Q: What is the target, and where does the binder sit?

A: It is a PqqD family protein from Methylomarinovum. The binder, a nanobody, sits where a set of strands meets neighbouring helices. All structures and outcomes here are computer predictions of binding, not measurements.

Q: The target sequence is: MNRQQRYHIPDYVLFQQLENETVLLNLEDGYYYGLDDLGTRIWQMLKQGDSLGECLEWILENYEVSPEQAEKDLEALIRHMTEKGLIEPAGS

The starting nanobody is: QVQLVESGGALVQPGGSLRLSCAASGFDIWFSAMRWYRQAPGKEREWVAGMSPITGTTSYEDSVKGRFTISRDDARNTVYLQMNSLKPEDTAVYYCNVRIGRDYWGQGTQVTVSS

Folding the sequences together gives this model.
Amino acid sequence: MNRQQRYHIPDYVLFQQLENETVLLNLEDGYYYGLDDLGTRIWQMLKQGDSLGECLEWILENYEVSPEQAEKDLEALIRHMTEKGLIEPAGS
Amino acid sequence: QVQLVESGGALVQPGGSLRLSCAASGFDIWFSAMRWYRQAPGKEREWVAGMSPITGTTSYEDSVKGRFTISRDDARNTVYLQMNSLKPEDTAVYYCNVRIGRDYWGQGTQVTVSS
Repeated sequence: MNRQQRYHIPDYVLFQQLENETVLLNLEDGYYYGLDDLGTRIWQMLKQGDSLGECLEWILENYEVSPEQAEKDLEALIRHMTEKGLIEPAGS
Repeated sequence: QVQLVESGGALVQPGGSLRLSCAASGFDIWFSAMRWYRQAPGKEREWVAGMSPITGTTSYEDSVKGRFTISRDDARNTVYLQMNSLKPEDTAVYYCNVRIGRDYWGQGTQVTVSS
């Protein structure tokens, strides 16, 4: 994974933050996306411009998980958000 | 619009197997906790199985452990419940559930286990 990669949120993605979840609406596909507490935190970090490396460090500091498993979970989350048009790579 | 449609319910003999499907539309199942519930006549709706978002970790009610398996097909946006070694006490309407700000339910599919 490129730990320096950052992302931005496309303008067509609307969001509403609830206590421990975030509801996203992608206006281009008309689909809702529900994020749990982990997904919400990562979403917030990406939205404020944090890199993948910073997200990974946060996971390791806040969850009891091996570095290998944390990286796999983060990669899967980022891949799915990107595939659904919820985030786009920044700085290219 | 969020919708869930269950299918696959049938009449089967004790010891038989069924696979239930929950077709989802209007949302992406990968990001959401997907759950199966059931409701037998005269009883409250009870949780049967769940799959956590992202990791896909599964959990089961004690009476179905080892017999039922929840799974998902992300490409089809569909959740399954494989039910093996069915017993008469598994007879119920089975419901798919997701929470996206609020709970959503399908209309249910009837499973009847009888000789």

Numbering each chain sequentially, how do they meet?

A: In the binder's CDR1, G26 and D28 form backbone hydrogen bonds with target Y32, while W30 and F31 lean against the target helix bearing L77 and H80. CDR2 reaches target D36 and L77, and CDR3 reaches target E21 and V23.

Q: Round 1 changes the binder with P53G, I100F and G101N. What happens?

A: It is predicted to bind more weakly. F100 extends from target V23 to Y32 and G34, but G53 gives up proline's packing against target D36, N101 finds no stable partner, and binder R99 loses its salt bridge to target E21. The starting design stays.

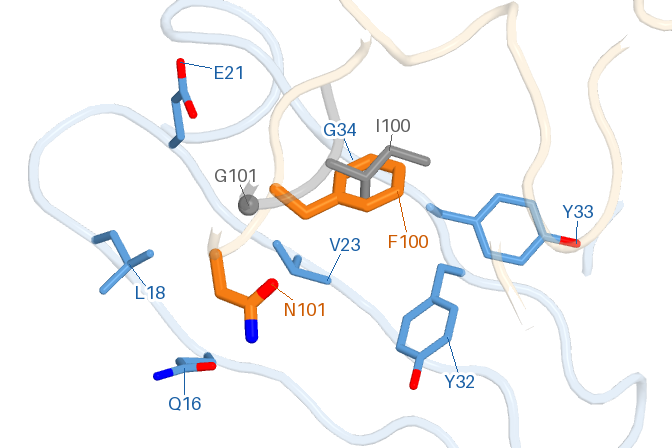
I100F and G101N are shown near target E21, V23 and Y32, with old side chains gray, new ones orange and target residues blue. The close-ups each come from a single predicted structure, whose polar contacts are dashed; the text counts only contacts that most of the models share.

Q: What about G26Y in round 2?

A: This change is expected to enhance affinity, giving the best design so far. Tyrosine makes the same backbone hydrogen bond to target Y32 as glycine, so the contacts do not explain the gain.

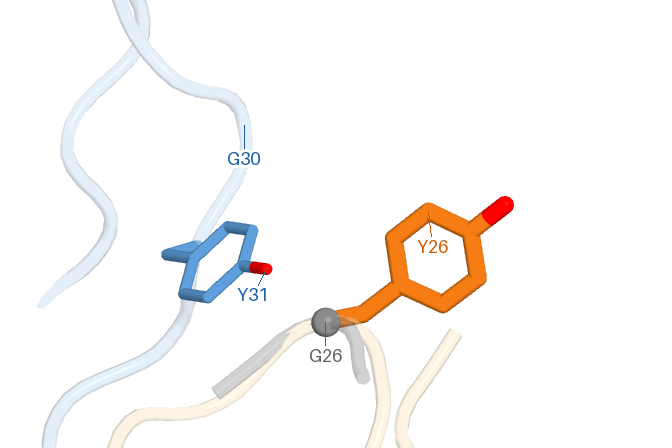
G26Y is shown beside target G30 and Y31.

Q: How do Y26D, F27A and F31G fare in round 3?

A: The modelled interaction gets weaker, and they are dropped. Binder F31 nestles among target Y33, L35, L77, M81 and their neighbours, a largely hydrophobic patch that glycine cannot fill. A27 only grazes target Y32, where phenylalanine packed, while D26 keeps the backbone bond. Lost packing is the likely cost.

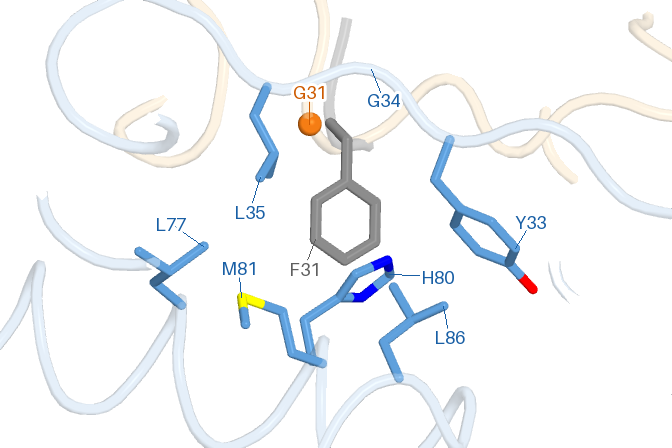
F31G is shown with target Y33, L35, L77 and M81.

Q: And W30F, F31V and S32T in round 4?

A: Predicted affinity is about the same, so they are not adopted. The smaller F30 loses target L77, and V31 retains only target Y33 and L35. However, T32 hydrogen-bonds to the backbone of target G34, which serine hardly reached. Gains and losses may cancel.

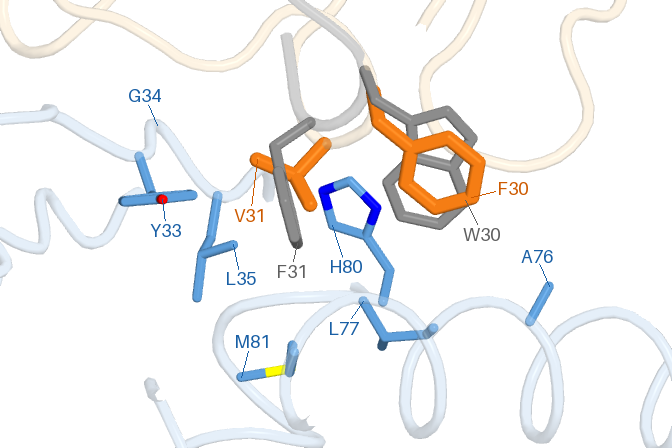
F31V and W30F are shown near target Y33, L35, A76 and H80.

Q: Round 5 brings Y26W, F27I and I100V. What follows?

A: They are predicted to be harmless but no help, and are left out. W26 adds contact with target G30 and Y31, I27 still rests on target Y32, and the shorter V100 holds target V23 but loses G34. These positions seem to tolerate some hydrophobic swaps.

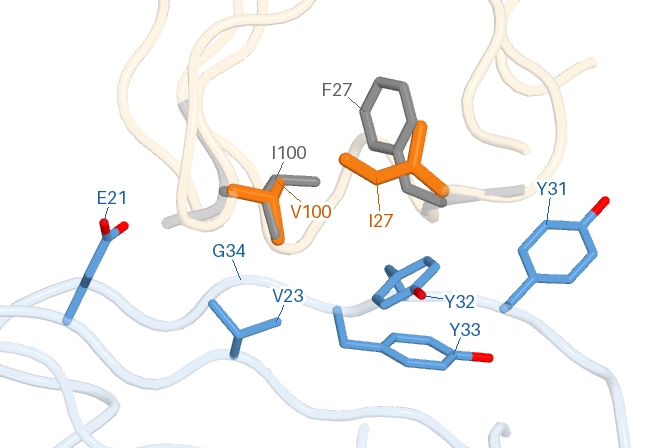
I100V and F27I are shown with target V23 and Y32.

Q: What do F27W, D28M and I100M do in round 6?

A: They are expected to reduce affinity sharply and are discarded. No reliable bound arrangement emerges, so the new contacts are unknown. Methionine cannot reproduce binder D28's salt bridge to target K84, a possible cause, though no change is isolated.

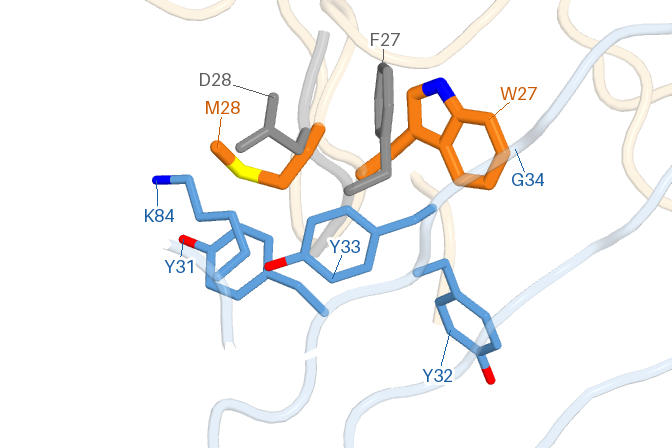
D28M and F27W are shown near target Y32, Y33 and K84.

Q: Round 7 combines F31V, S32T and P53G. How does that go?

A: The modelled interaction gets stronger, and all three are carried forward. V31 again keeps just target Y33 and L35, T32 bonds to target G34, and G53 eases away from target D36. Binder D28 trades its salt bridge to target K84 for a hydrogen bond to target H80. Each change has appeared in a set that did not help, so context seems to matter.

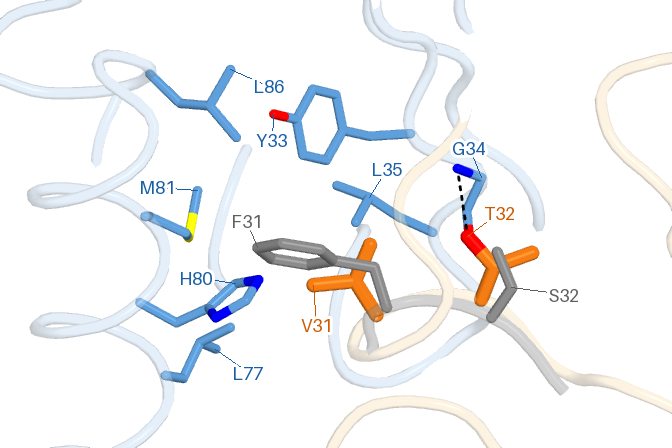
F31V and S32T are shown along target Y33, G34 and L35.

Q: What of F27W, W30F and A33P in round 8?

A: This design is predicted to bind more tightly and becomes the best design so far. W27 stays on target Y32, and F30 on target A76, L77 and H80. P33 meets target D36, where alanine had no lasting contact. Binder G53 gains a backbone hydrogen bond to that aspartate, and I54 reaches target L38. The loops may seat better, but no single change can be credited.

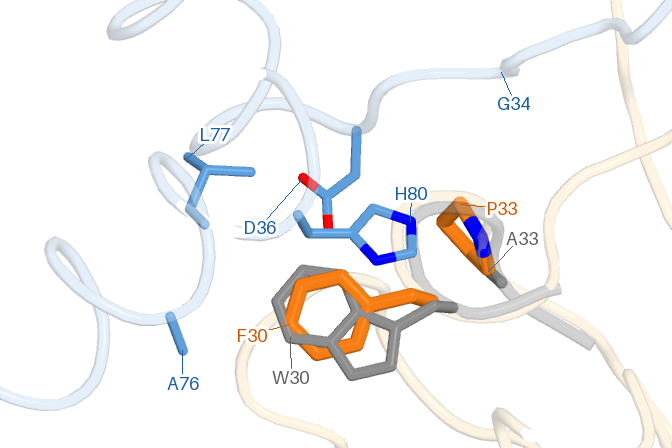
W30F and A33P are shown with target D36, A76, L77 and H80.

Q: How about F30Y, T32V and G53P in round 9?

A: They are predicted to be very harmful and are rejected. The binder cannot be placed with confidence. Valine lacks the hydroxyl that threonine can offer target G34, and proline has no backbone NH to offer target D36, so lost hydrogen bonds are plausible culprits.

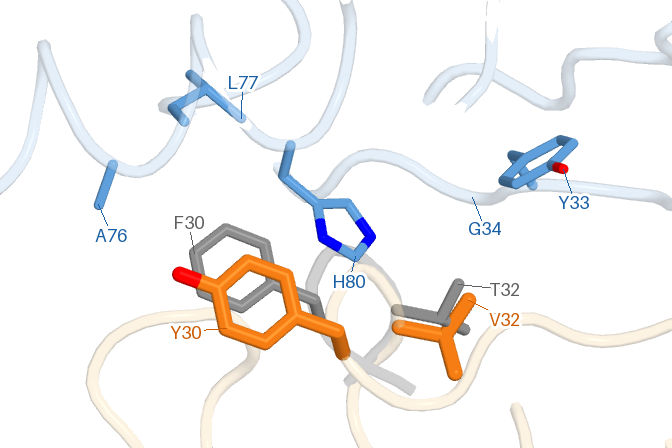
F30Y and T32V are shown near target G34, L77 and H80.

Q: And F30Y alone in round 10?

A: Expected affinity hardly moves, and F30 stays. Tyrosine keeps target L77 and H80 while losing A76. This suggests that round 9's damage involves T32V, G53P or both.

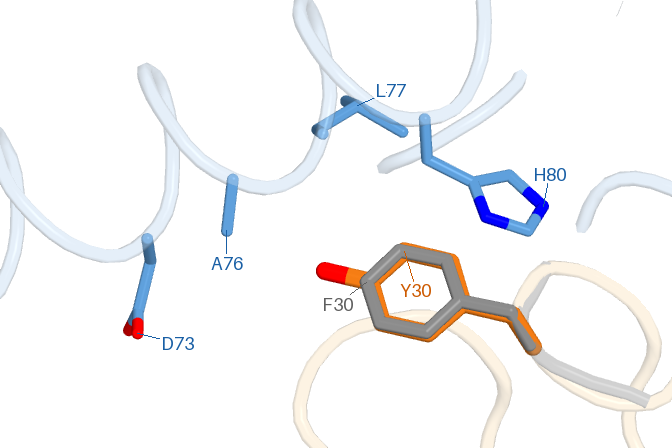
F30Y is shown beside target A76, L77 and H80.

Q: Round 11 has F30W, V31A and T32I. What is the result?

A: The modelled interaction gets much weaker, so none is kept. W30 covers the same helix residues as phenylalanine. A31 loses target Y33, though it gains a backbone bond to target D36. I32 lies against target G34 and L35 but forfeits threonine's hydrogen bond, a loss that nonpolar contact may not repay.

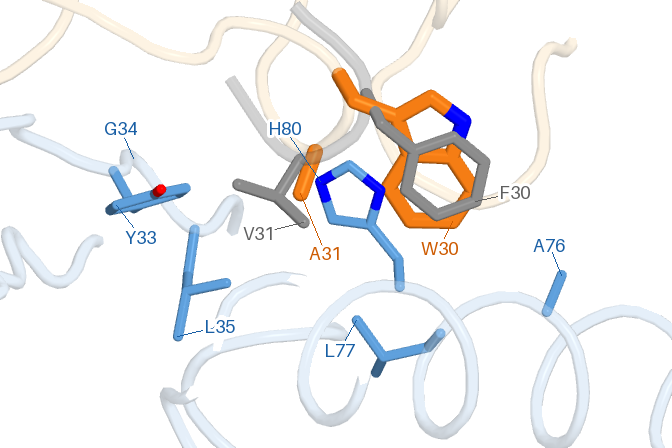
V31A and F30W are shown with target Y33, L35, L77 and H80.

Q: What does T55L do in round 12?

A: It is predicted to be neutral and is not retained. Leucine presses against target L38 and D73, which threonine only brushes, so added contact need not mean stronger predicted binding.

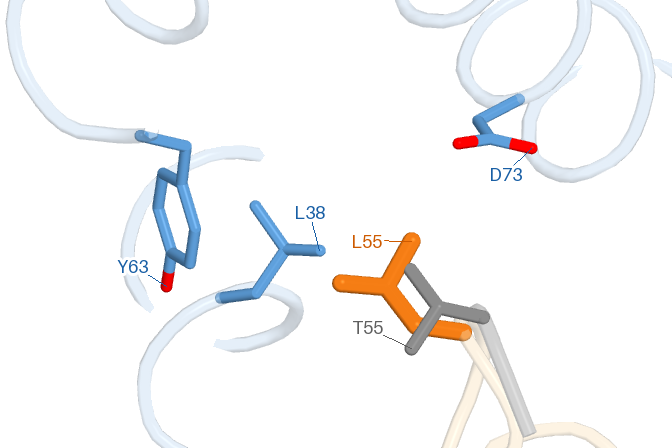
T55L is shown near target L38, Y63 and D73.

Q: What comes of F30N, I54R and R99S in round 13?

A: The variant is predicted to bind far more weakly and is set aside. It has no dependable placement. Binder F30 and I54 had covered hydrophobic surface around target L77, which probably suits asparagine and arginine poorly. Binder R99 had only skimmed target E21.

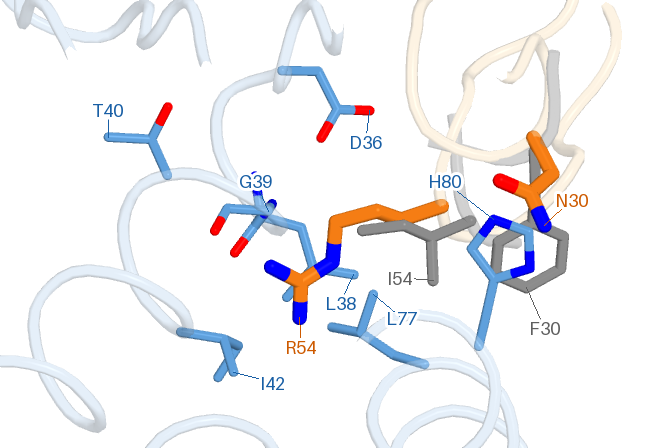
I54R and F30N are laid onto the earlier design's pose, near target L38, L77 and H80.

Q: And Y26F, S52D and G53S in round 14?

A: They are expected to reduce affinity greatly and are dropped. F26 preserves tyrosine's contacts with target Y31 and Y32. D52, however, puts a negative charge beside target D36, and S53 loses glycine's backbone bond to it. Repulsion and the missing bond probably contribute.

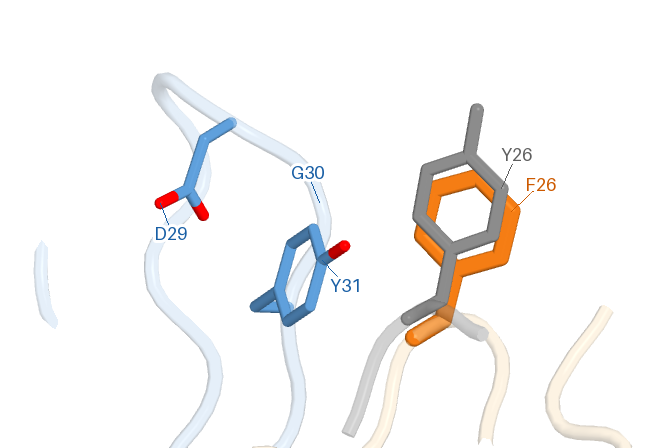
Y26F is shown beside target D29, G30 and Y31.

Q: How does S52W fare in round 15?

A: It is predicted to be harmful, so serine stays. Tryptophan makes little contact with target D36, like serine, but binder G53 loses its bond there and F30 loses target L77. The bulk may shift the loops.

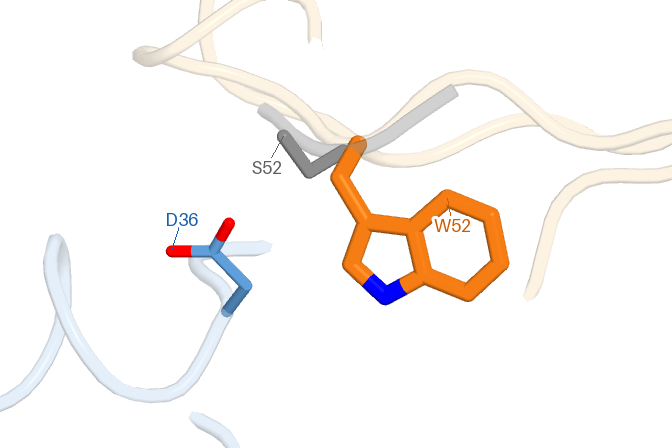
S52W is shown next to target D36.

Q: Round 16 introduces D28V, P33R and T55F. What happens?

A: Modelled binding is far weaker, with no trustworthy complex, and the set is rejected. Valine cannot replace binder D28's hydrogen bond to target H80, and arginine may be too long where proline fitted against target D36. The part played by F55 is unclear.

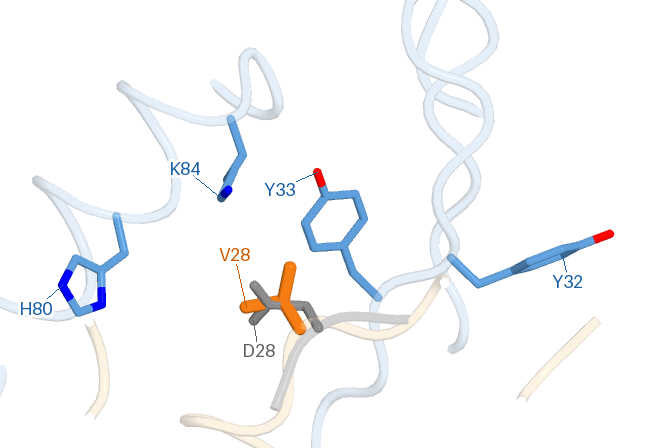
D28V is shown with target Y32, Y33, H80 and K84.

Q: What about T32N in round 17?

A: This single change is expected to reduce affinity severely and is discarded. The binding geometry becomes uncertain. Asparagine can form hydrogen bonds, but its shape presumably cannot match threonine's close fit against target G34.

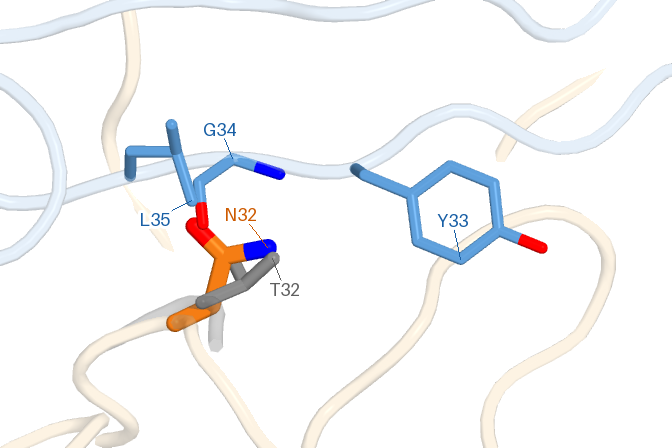
T32N is shown along target Y33, G34 and L35.

Q: And T32K in round 18?

A: The design is predicted to bind much more weakly, so T32 remains. Lysine gains a salt bridge to target E21 and bonds to target G34 through its own backbone. Yet binder V31 loses target Y33, and P33 loses target D36, suggesting that the long side chain unseats its neighbours.

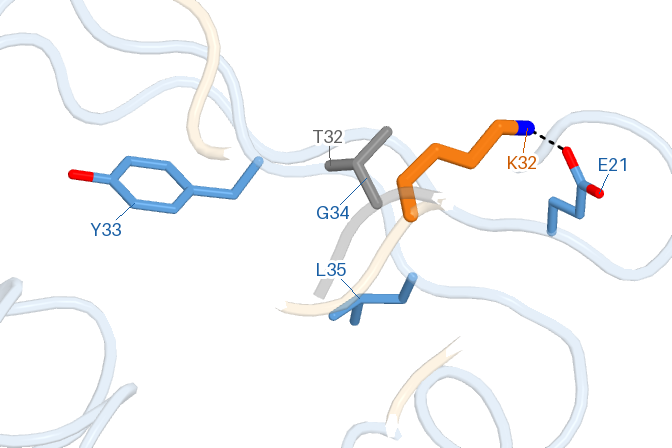
T32K is shown near target E21, Y33 and G34.

Q: Which design is best overall?

A: The one from round 8, predicted to bind far more tightly than the start. It carries G26Y, F27W, W30F, F31V, S32T, A33P and P53G.

Its sequence is: QVQLVESGGALVQPGGSLRLSCAASYWDIFVTPMRWYRQAPGKEREWVAGMSGITGTTSYEDSVKGRFTISRDDARNTVYLQMNSLKPEDTAVYYCNVRIGRDYWGQGTQVTVSS

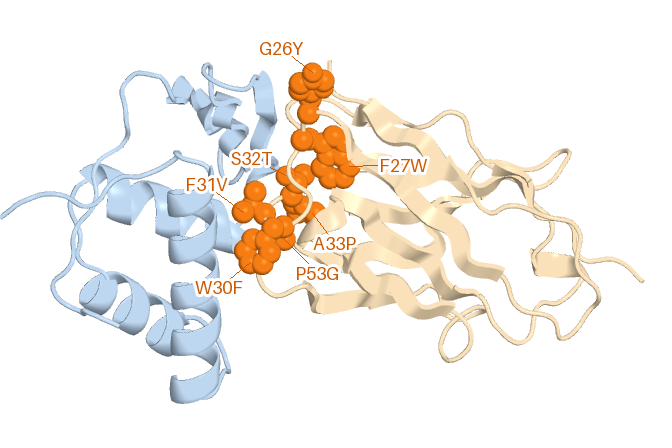
The whole final complex is shown with the target pale blue, the binder pale orange and side chains that differ from the start as orange spheres.

Q: What does this target want from a binder?

A: The predictions favor a CDR1 running along the target's strand, with binder positions 26 and 28 bonded to the backbone of target Y32. They favor an aromatic residue at 26, a sizeable hydrophobic one at 27, and aspartate at 28 near target H80. Binder position 30 suits an aromatic ring against the helix, while valine suffices at 31 alongside threonine at 32. That threonine, bonded to target G34, is the clearest preference.

Around target D36, the favored binder combination is proline at 33, serine at 52 and glycine at 53. Hydrophobic side chains complete the interface, with binder I54 on target L38 and L77, and binder I100 on target V23.

The predictions argue against longer side chains at binder 32 and bulk at 52. Less certainly, because those changes come in groups, they also disfavor negative charge beside target D36, polar replacements at binder 30 and 54, shrinking 31 below valine, and losing D28.